Biochemist: The target is a bacterial transporter, or possibly one domain of it, and the site is a patch of strands and adjoining loops.

Target sequence: MSYLVATVKQIESCENLHIVAFDYRGQTLRMMSLDLADAIAIGTKVKLTIKPSHIALAKNFEGELSCSNQLQTTIVSITNGELLSAIKLDFLGTLLESIVTLSSSQRMDLRVGEEIVALIKASELSIDEVIND

Starting nanobody: QVQLVESGGALVQPGGSLRLSCAASGFTVSKRDMRWYRQAPGKEREWVAGMNSDEGFQSYEDSVKGRFTISRDDARNTVYLQMNSLKPEDTAVYYCNVNIRRSYWGQGTQVTVSS

Co-folded model of the target and the binder:
Amino acid sequence: MSYLVATVKQIESCENLHIVAFDYRGQTLRMMSLDLADAIAIGTKVKLTIKPSHIALAKNFEGELSCSNQLQTTIVSITNGELLSAIKLDFLGTLLESIVTLSSSQRMDLRVGEEIVALIKASELSIDEVIND
Amino acid sequence: QVQLVESGGALVQPGGSLRLSCAASGFTVSKRDMRWYRQAPGKEREWVAGMNSDEGFQSYEDSVKGRFTISRDDARNTVYLQMNSLKPEDTAVYYCNVNIRRSYWGQGTQVTVSS
């Protein structure tokens, strides 16, 4: 699991559906939720979580992508297994992990030190816990 | 052809103030998330402040909250960092950043806080 601490800055609601926007170091992140806890309000600090297999990677692309979260990162390590590649990413000082197929990593010629865009759908981002001071 | 040019760094005494400028070209600052970083000698570059596009939501590293203010002038396509109550630990080269499918940085401006 990858984790990121962020602050709630906007909540849009329609019945039980919520689109929550967060700030992390000037980057907006968006989460879709069908069961937003009452404690979540503007200014709330939360620990966000995402599965590594839900983080896609893009480089040298043009056009538009529907993923709400398009995060500029740098590859800091690549660990290859028999069928999978685990890619550690530096996103504004926080480490994230993406797991892709080995063949995709090789086809993309992923290299340590390379800049790459991490793609996360709003439906794949979730709150792990509220951070109380 | 994205370019960022920082200016305004100087030598100041503790408790002093400075205003840094980041003149941008090749993109519109109000359309992008803008950030200030700093790097002290022998240390890693660290995030200082950020401003979201359009709505201008501001965020700050804990050690500068209440002392530093990020702002922008859309007509001049320029981002500012107002630094008040400066301390010796604020001594660093300050960089402006924007990410547009890759990271763009200026050359930096030196801030030195010393008596």

How do they meet?

Structural biologist: All structures and binding outcomes here are computed, not measured. Numbering runs sequentially along each chain, without an antibody scheme. The binder's CDR1 lies against the target loop at Arg25 and Gly26, CDR2 meets target Lys9, Asp23 and Gly26, and CDR3 reaches target Phe61, Gly63, Gln72 and Glu115.

Biochemist: What does p.Asn52Ser do in CDR2?

Structural biologist: It is expected to make little difference, so the start remains the running best. Binder Asn52 hydrogen-bonds to target Lys9, Asp23 and the Gly26 backbone. The shorter serine keeps only the Lys9 bond, but binder Asp33 gains one to target Thr28, which may compensate.

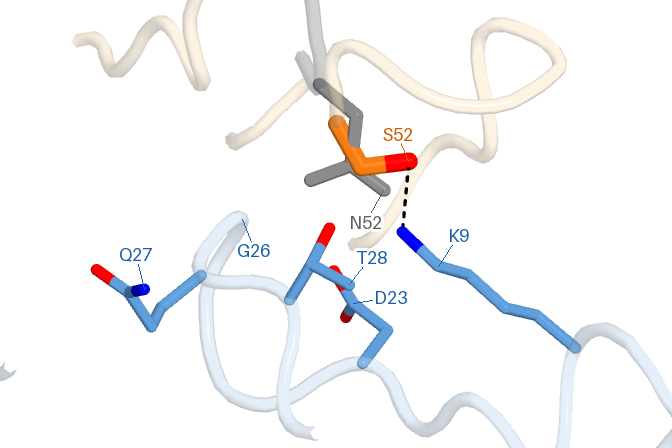
The p.Asn52Ser substitution, old side chain gray and new orange, with target Lys9, Asp23, Gly26 and Thr28 in blue. Dashes in these pictures mark polar contacts in a single prediction; the discussion ignores those that don't recur across predictions.

Biochemist: And p.Asn52Ala + p.Phe57Tyr?

Structural biologist: This variant is about as likely to bind, by the model, and is not kept. Alanine gives up the hydrogen bonds of Asn52, while tyrosine rests against target Lys9 and Asp23 as phenylalanine does. Binder Asp54 gains salt bridges to target Lys9 and Arg30 and a hydrogen bond to Thr28, perhaps offsetting the loss.

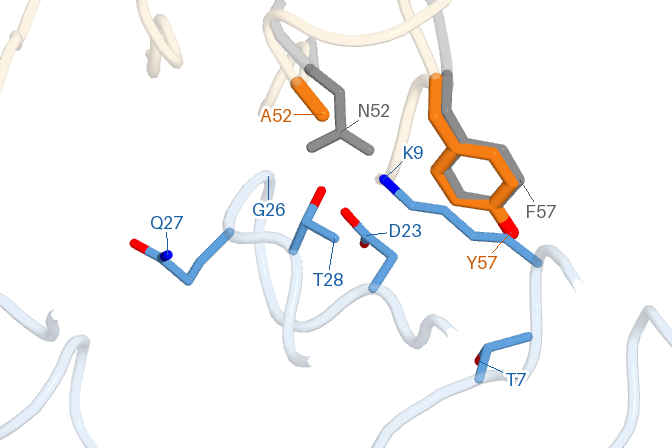
Binder p.Asn52Ala + p.Phe57Tyr beside target Lys9, Asp23 and Gly26.

Biochemist: What about p.Ser59Asp, also in CDR2?

Structural biologist: That is expected to hurt. Binder Ser59 hydrogen-bonds to target Asp23 and the Gly26 backbone. Aspartate loses both bonds and puts a negative charge near Asp23, so repulsion probably adds to the cost.

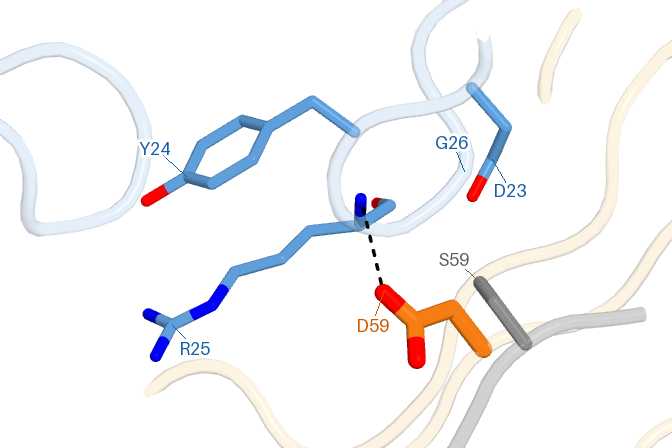
Binder p.Ser59Asp beside target Asp23 and Gly26.

Biochemist: How does p.Ser59Gly + p.Arg102Lys fare?

Structural biologist: By the model, it is far less likely to bind. No reliable pose emerges, so its contacts are unknown. Glycine lacks the hydroxyl of binder Ser59, whereas Arg102 bonds to target Gln72 through its backbone, which lysine could also do. That points toward position 59, without isolating it.

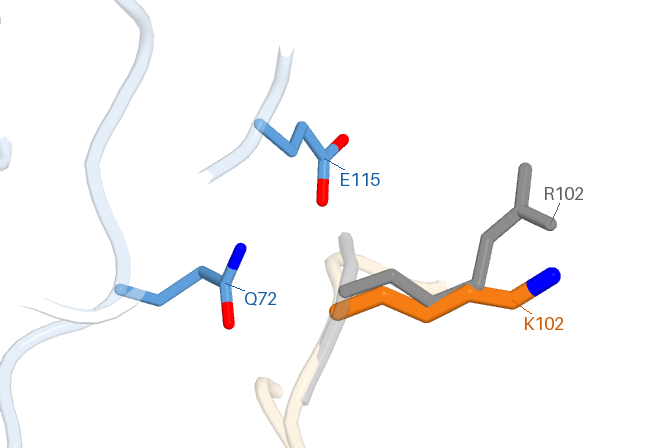
Binder p.Arg102Lys with target Gln72 and Glu115.

Biochemist: Within CDR3, what about p.Asn99Asp + p.Arg102Ile?

Structural biologist: The pair is expected to hurt. Position 99 still touches target Gln72, but Ile102 only grazes it and loses the backbone hydrogen bond. Binder Arg101 also loses its bond to the target Gly63 backbone. A branched isoleucine might shift the loop, though either substitution could contribute.

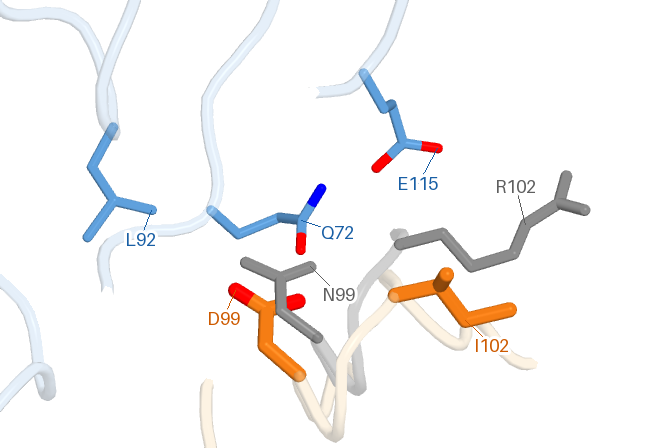
Binder p.Asn99Asp + p.Arg102Ile with target Gln72, Leu92 and Glu115.

Biochemist: What happens with p.Arg35Asn + p.Ser59Asn?

Structural biologist: Binding becomes much less likely, by the model. In the running best, binder Arg35 hydrogen-bonds to the target Arg25 backbone and leans on Leu92. Asparagine may be too short there and too bulky at 59, but there is no dependable pose to check.

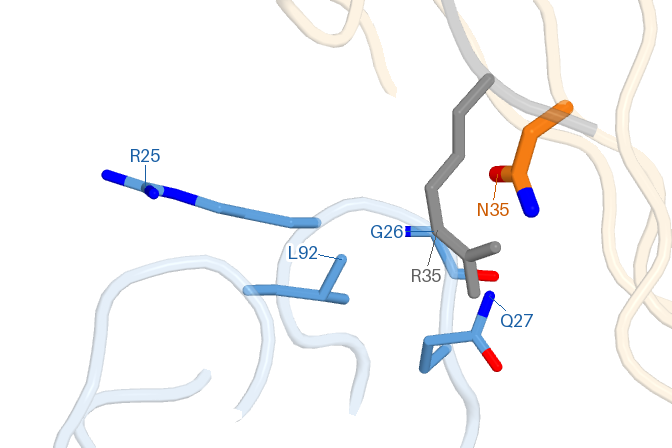
Binder p.Arg35Asn with target Arg25, Gly26, Gln27 and Leu92.

Biochemist: And p.Asp33Gly + p.Ser59His?

Structural biologist: These are expected to hurt badly, and the binder's placement becomes uncertain. Glycine removes a side chain that lies against target Gly26, while histidine puts a ring where a small hydroxyl meets target Asp23. Lost packing and crowding are both plausible.

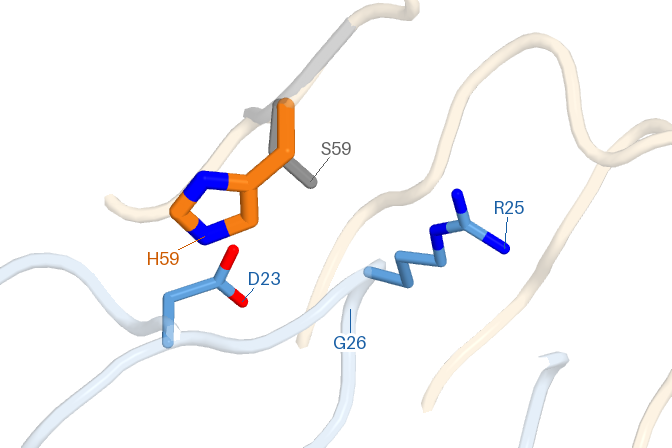
Binder p.Ser59His, laid onto the earlier design's pose, with target Asp23, Arg25 and Gly26.

Biochemist: What of p.Gly50Ala + p.Asn52Arg?

Structural biologist: The variant is far less likely to bind, by the model, and has no trustworthy pose. Binder Gly50 just brushes target Gly26, perhaps leaving little room for a methyl group. Arginine at 52 would replace a compact hydrogen-bonding group with a long, positive one near target Lys9.

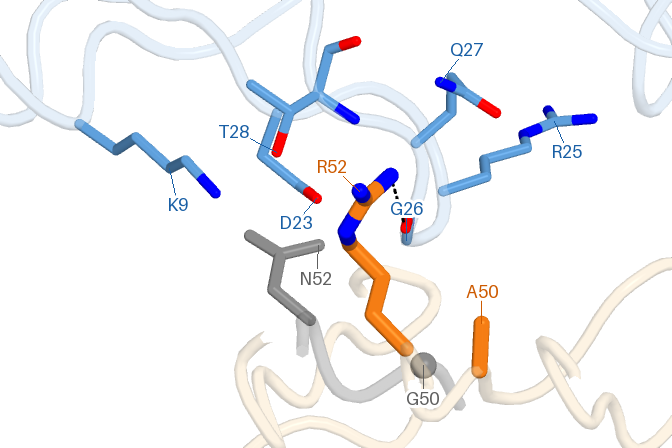
Binder p.Gly50Ala + p.Asn52Arg with target Lys9, Asp23 and Gly26.

Biochemist: How about p.Arg35Gln + p.Asn99Val?

Structural biologist: It is expected to hurt greatly. Glutamine shortens and neutralizes the side chain reaching target Arg25 and Leu92, and valine removes a polar group beside target Gln72. The complex is too uncertain to show which matters.

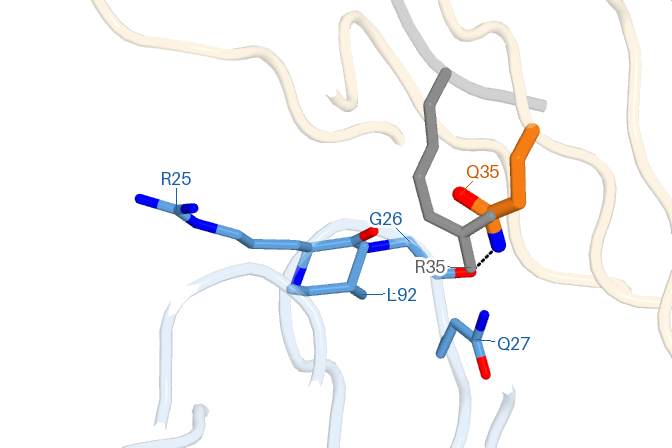
Binder p.Arg35Gln with target Arg25, Gly26, Gln27 and Leu92.

Biochemist: What does p.Arg101Thr do alone?

Structural biologist: It makes binding less likely, by the model. Binder Arg101 lies against target Phe61, hydrogen-bonds to the Phe61 and Gly63 backbones, and bonds through its own backbone to Gln72. Threonine only skims Gln72, presumably lacking the reach for the others. Binder Asn52 and Arg102 each lose a hydrogen bond too, and new contacts from binder Trp47 and Asp54 apparently cannot compensate.

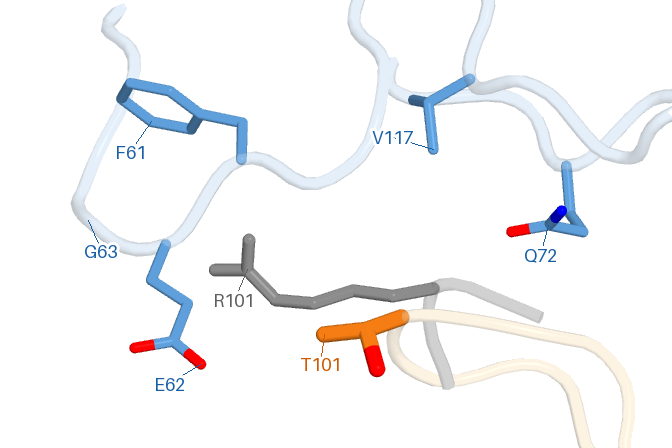
Binder p.Arg101Thr with target Phe61, Gly63 and Gln72.

Biochemist: And p.Asp33Met + p.Phe57Ala?

Structural biologist: Together they are expected to hurt severely, leaving no clear pose. Methionine puts a longer, nonpolar chain beside target Gly26, and alanine removes the ring covering target Lys9 and Asp23. Either could be responsible.

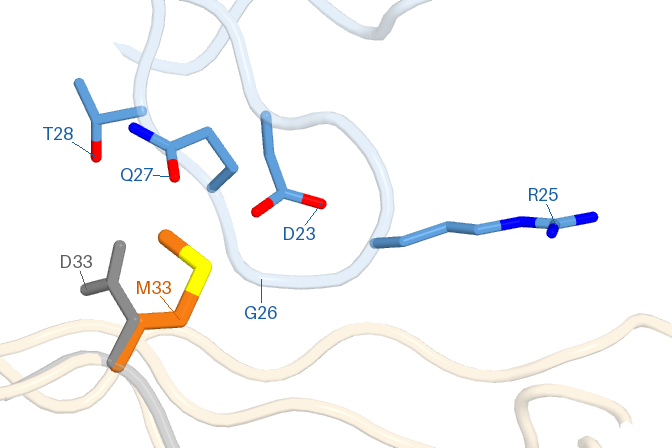
Binder p.Asp33Met, laid onto the earlier design's pose, with target Gly26, Gln27 and Thr28.

Biochemist: What follows from p.Gly50His + p.Phe57Asn?

Structural biologist: By the model, this variant is much less likely to bind, so the start is still the running best. Histidine may crowd target Gly26, and asparagine gives up the aromatic surface against target Lys9 and Asp23. Without a reliable pose, both explanations are tentative.

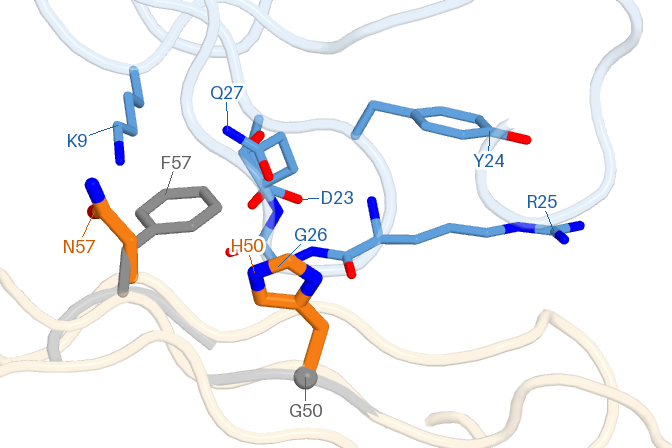
Binder p.Gly50His + p.Phe57Asn, laid onto the earlier design's pose, with target Lys9, Asp23 and Gly26.

Biochemist: How about p.Arg35Lys + p.Phe57Trp?

Structural biologist: This pair is expected to help and becomes the running best. Lys35 gives up the bond to the target Arg25 backbone but lies along Gly26, Gln27 and Leu92. Trp57 retains target Lys9 and Asp23, and its larger ring also reaches Thr7 and Ile42. Binder Asp33 gains contact with target Gln27 and a hydrogen bond to Thr28, while binder Trp47 now bonds to the Arg25 backbone. CDR3 loses hydrogen bonds to target Phe61, Gln72 and Glu115. Broader packing may outweigh those losses, though neither substitution can be credited alone.

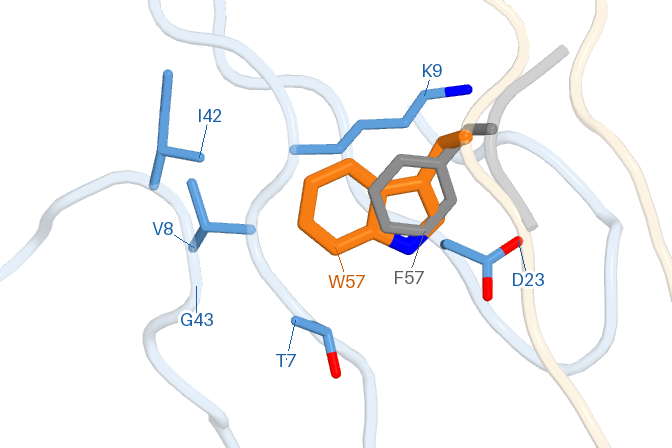
Binder p.Phe57Trp with target Thr7, Lys9, Asp23 and Ile42.

Biochemist: On that background, what does p.Asp33Ser + p.Asn52His do?

Structural biologist: It is expected to hurt a great deal and is dropped. In the running best, binder Asp33 hydrogen-bonds to target Thr28, and binder Asn52 to target Lys9, Asp23 and Gly26. Serine may fall short and histidine may not fit, but the new pose is unresolved.

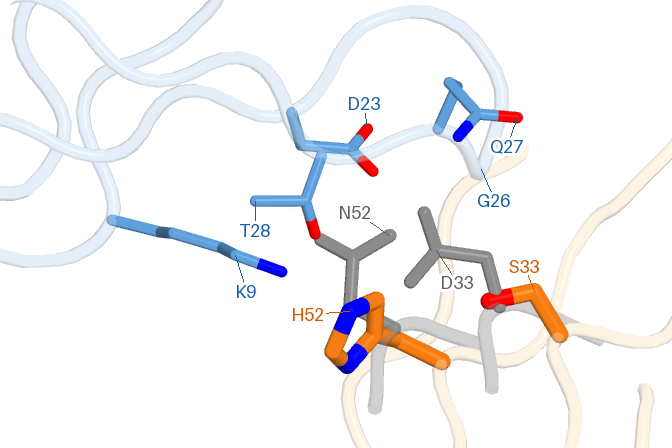
Binder p.Asp33Ser + p.Asn52His with target Lys9, Asp23, Gly26 and Thr28.

Biochemist: And p.Ser53Arg in CDR2?

Structural biologist: The variant is more likely to bind, by the model, and becomes the running best. Binder Ser53 has no consistent contact, whereas arginine reaches target Thr28, despite coming near the like charge of target Arg30. Binder Glu55 also gains packing and a salt bridge with target Lys9. These gains seem to outweigh any repulsion.

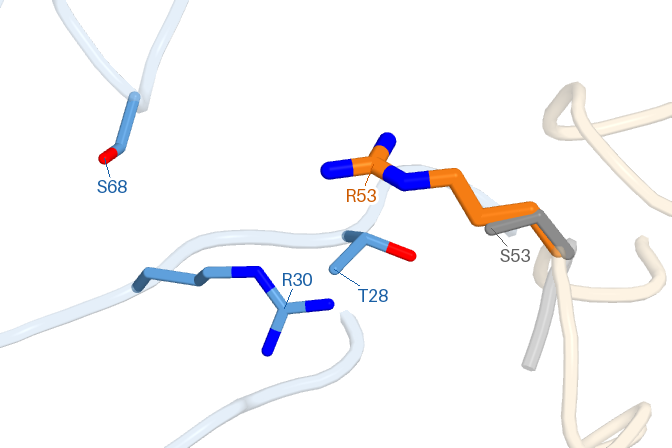
Binder p.Ser53Arg with target Thr28, Arg30 and Ser68.

Biochemist: What about p.Arg53Glu + p.Asn99Asp?

Structural biologist: They are expected to help, and both carry forward. Glu53 trades the packing against target Thr28 for a salt bridge with Arg30, while Asp99 stays against target Gln72. Framework Tyr37 and Trp47 gain contact with target Leu92, and binder Ser103 loses its bond to target Glu115. Charge reversal is an appealing explanation, but neither substitution is tested alone.

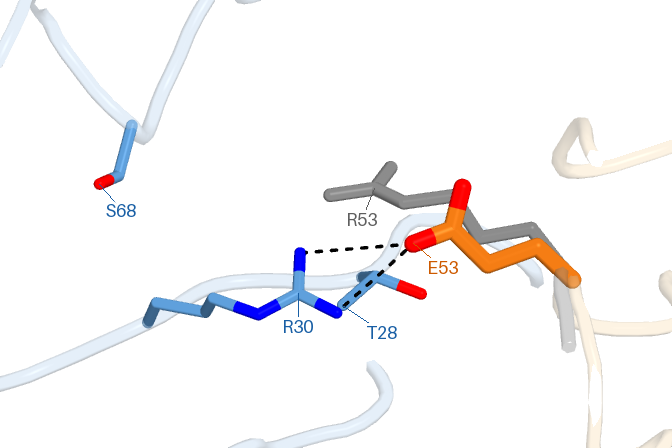
Binder p.Arg53Glu with target Thr28, Arg30 and Ser68.

Biochemist: Which design is best overall?

Structural biologist: The one carrying p.Arg35Lys + p.Ser53Glu + p.Phe57Trp + p.Asn99Asp. By the model, it is far more likely to bind than the start, and its interface is confidently predicted.

Its sequence: QVQLVESGGALVQPGGSLRLSCAASGFTVSKRDMKWYRQAPGKEREWVAGMNEDEGWQSYEDSVKGRFTISRDDARNTVYLQMNSLKPEDTAVYYCNVDIRRSYWGQGTQVTVSS

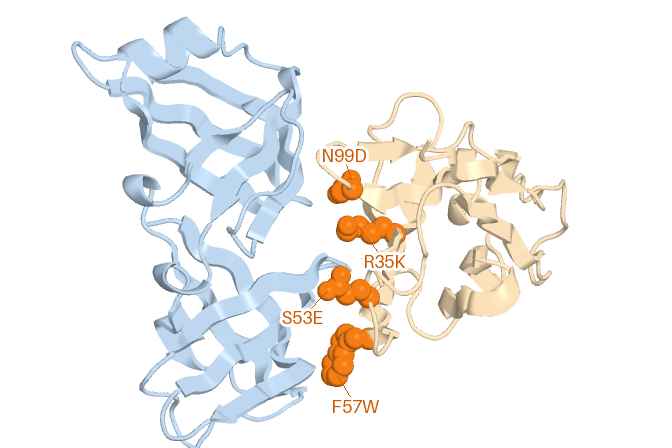
The whole final complex, target pale blue and binder pale orange, with side chains that differ from the start as orange spheres.

Biochemist: So what does this target want from a binder?

Structural biologist: The predictions favor compact hydrogen-bonding side chains, binder Asn52 and Ser59, at target Asp23 and Gly26, alongside a broad aromatic, binder Trp57, covering target Thr7, Lys9, Asp23 and Ile42. Position 52 tolerates something smaller. They also favor acids facing the target's positive charges: binder Glu53, Glu55 and framework Glu61 pair with target Arg30, Lys9 and Arg25, respectively. Reach may matter at 53 as well as charge, since arginine there also improves on serine.

Around the target's Arg25 to Thr28 stretch, the favored design uses binder Asp33 for hydrogen bonds and the long, positive Lys35 for packing, with binder Tyr37 and Trp47 against target Leu92. In CDR3, it keeps the long Arg101 against target Phe61 and Glu62, and polar Asp99 beside target Gln72.

The predictions argue against aspartate at binder position 59 and threonine at 101. Other replacements at 59, larger residues at 50 or 52, neutral amides at 35, replacing Asp33 and removing the ring at 57 also look risky, although that evidence comes only from paired substitutions.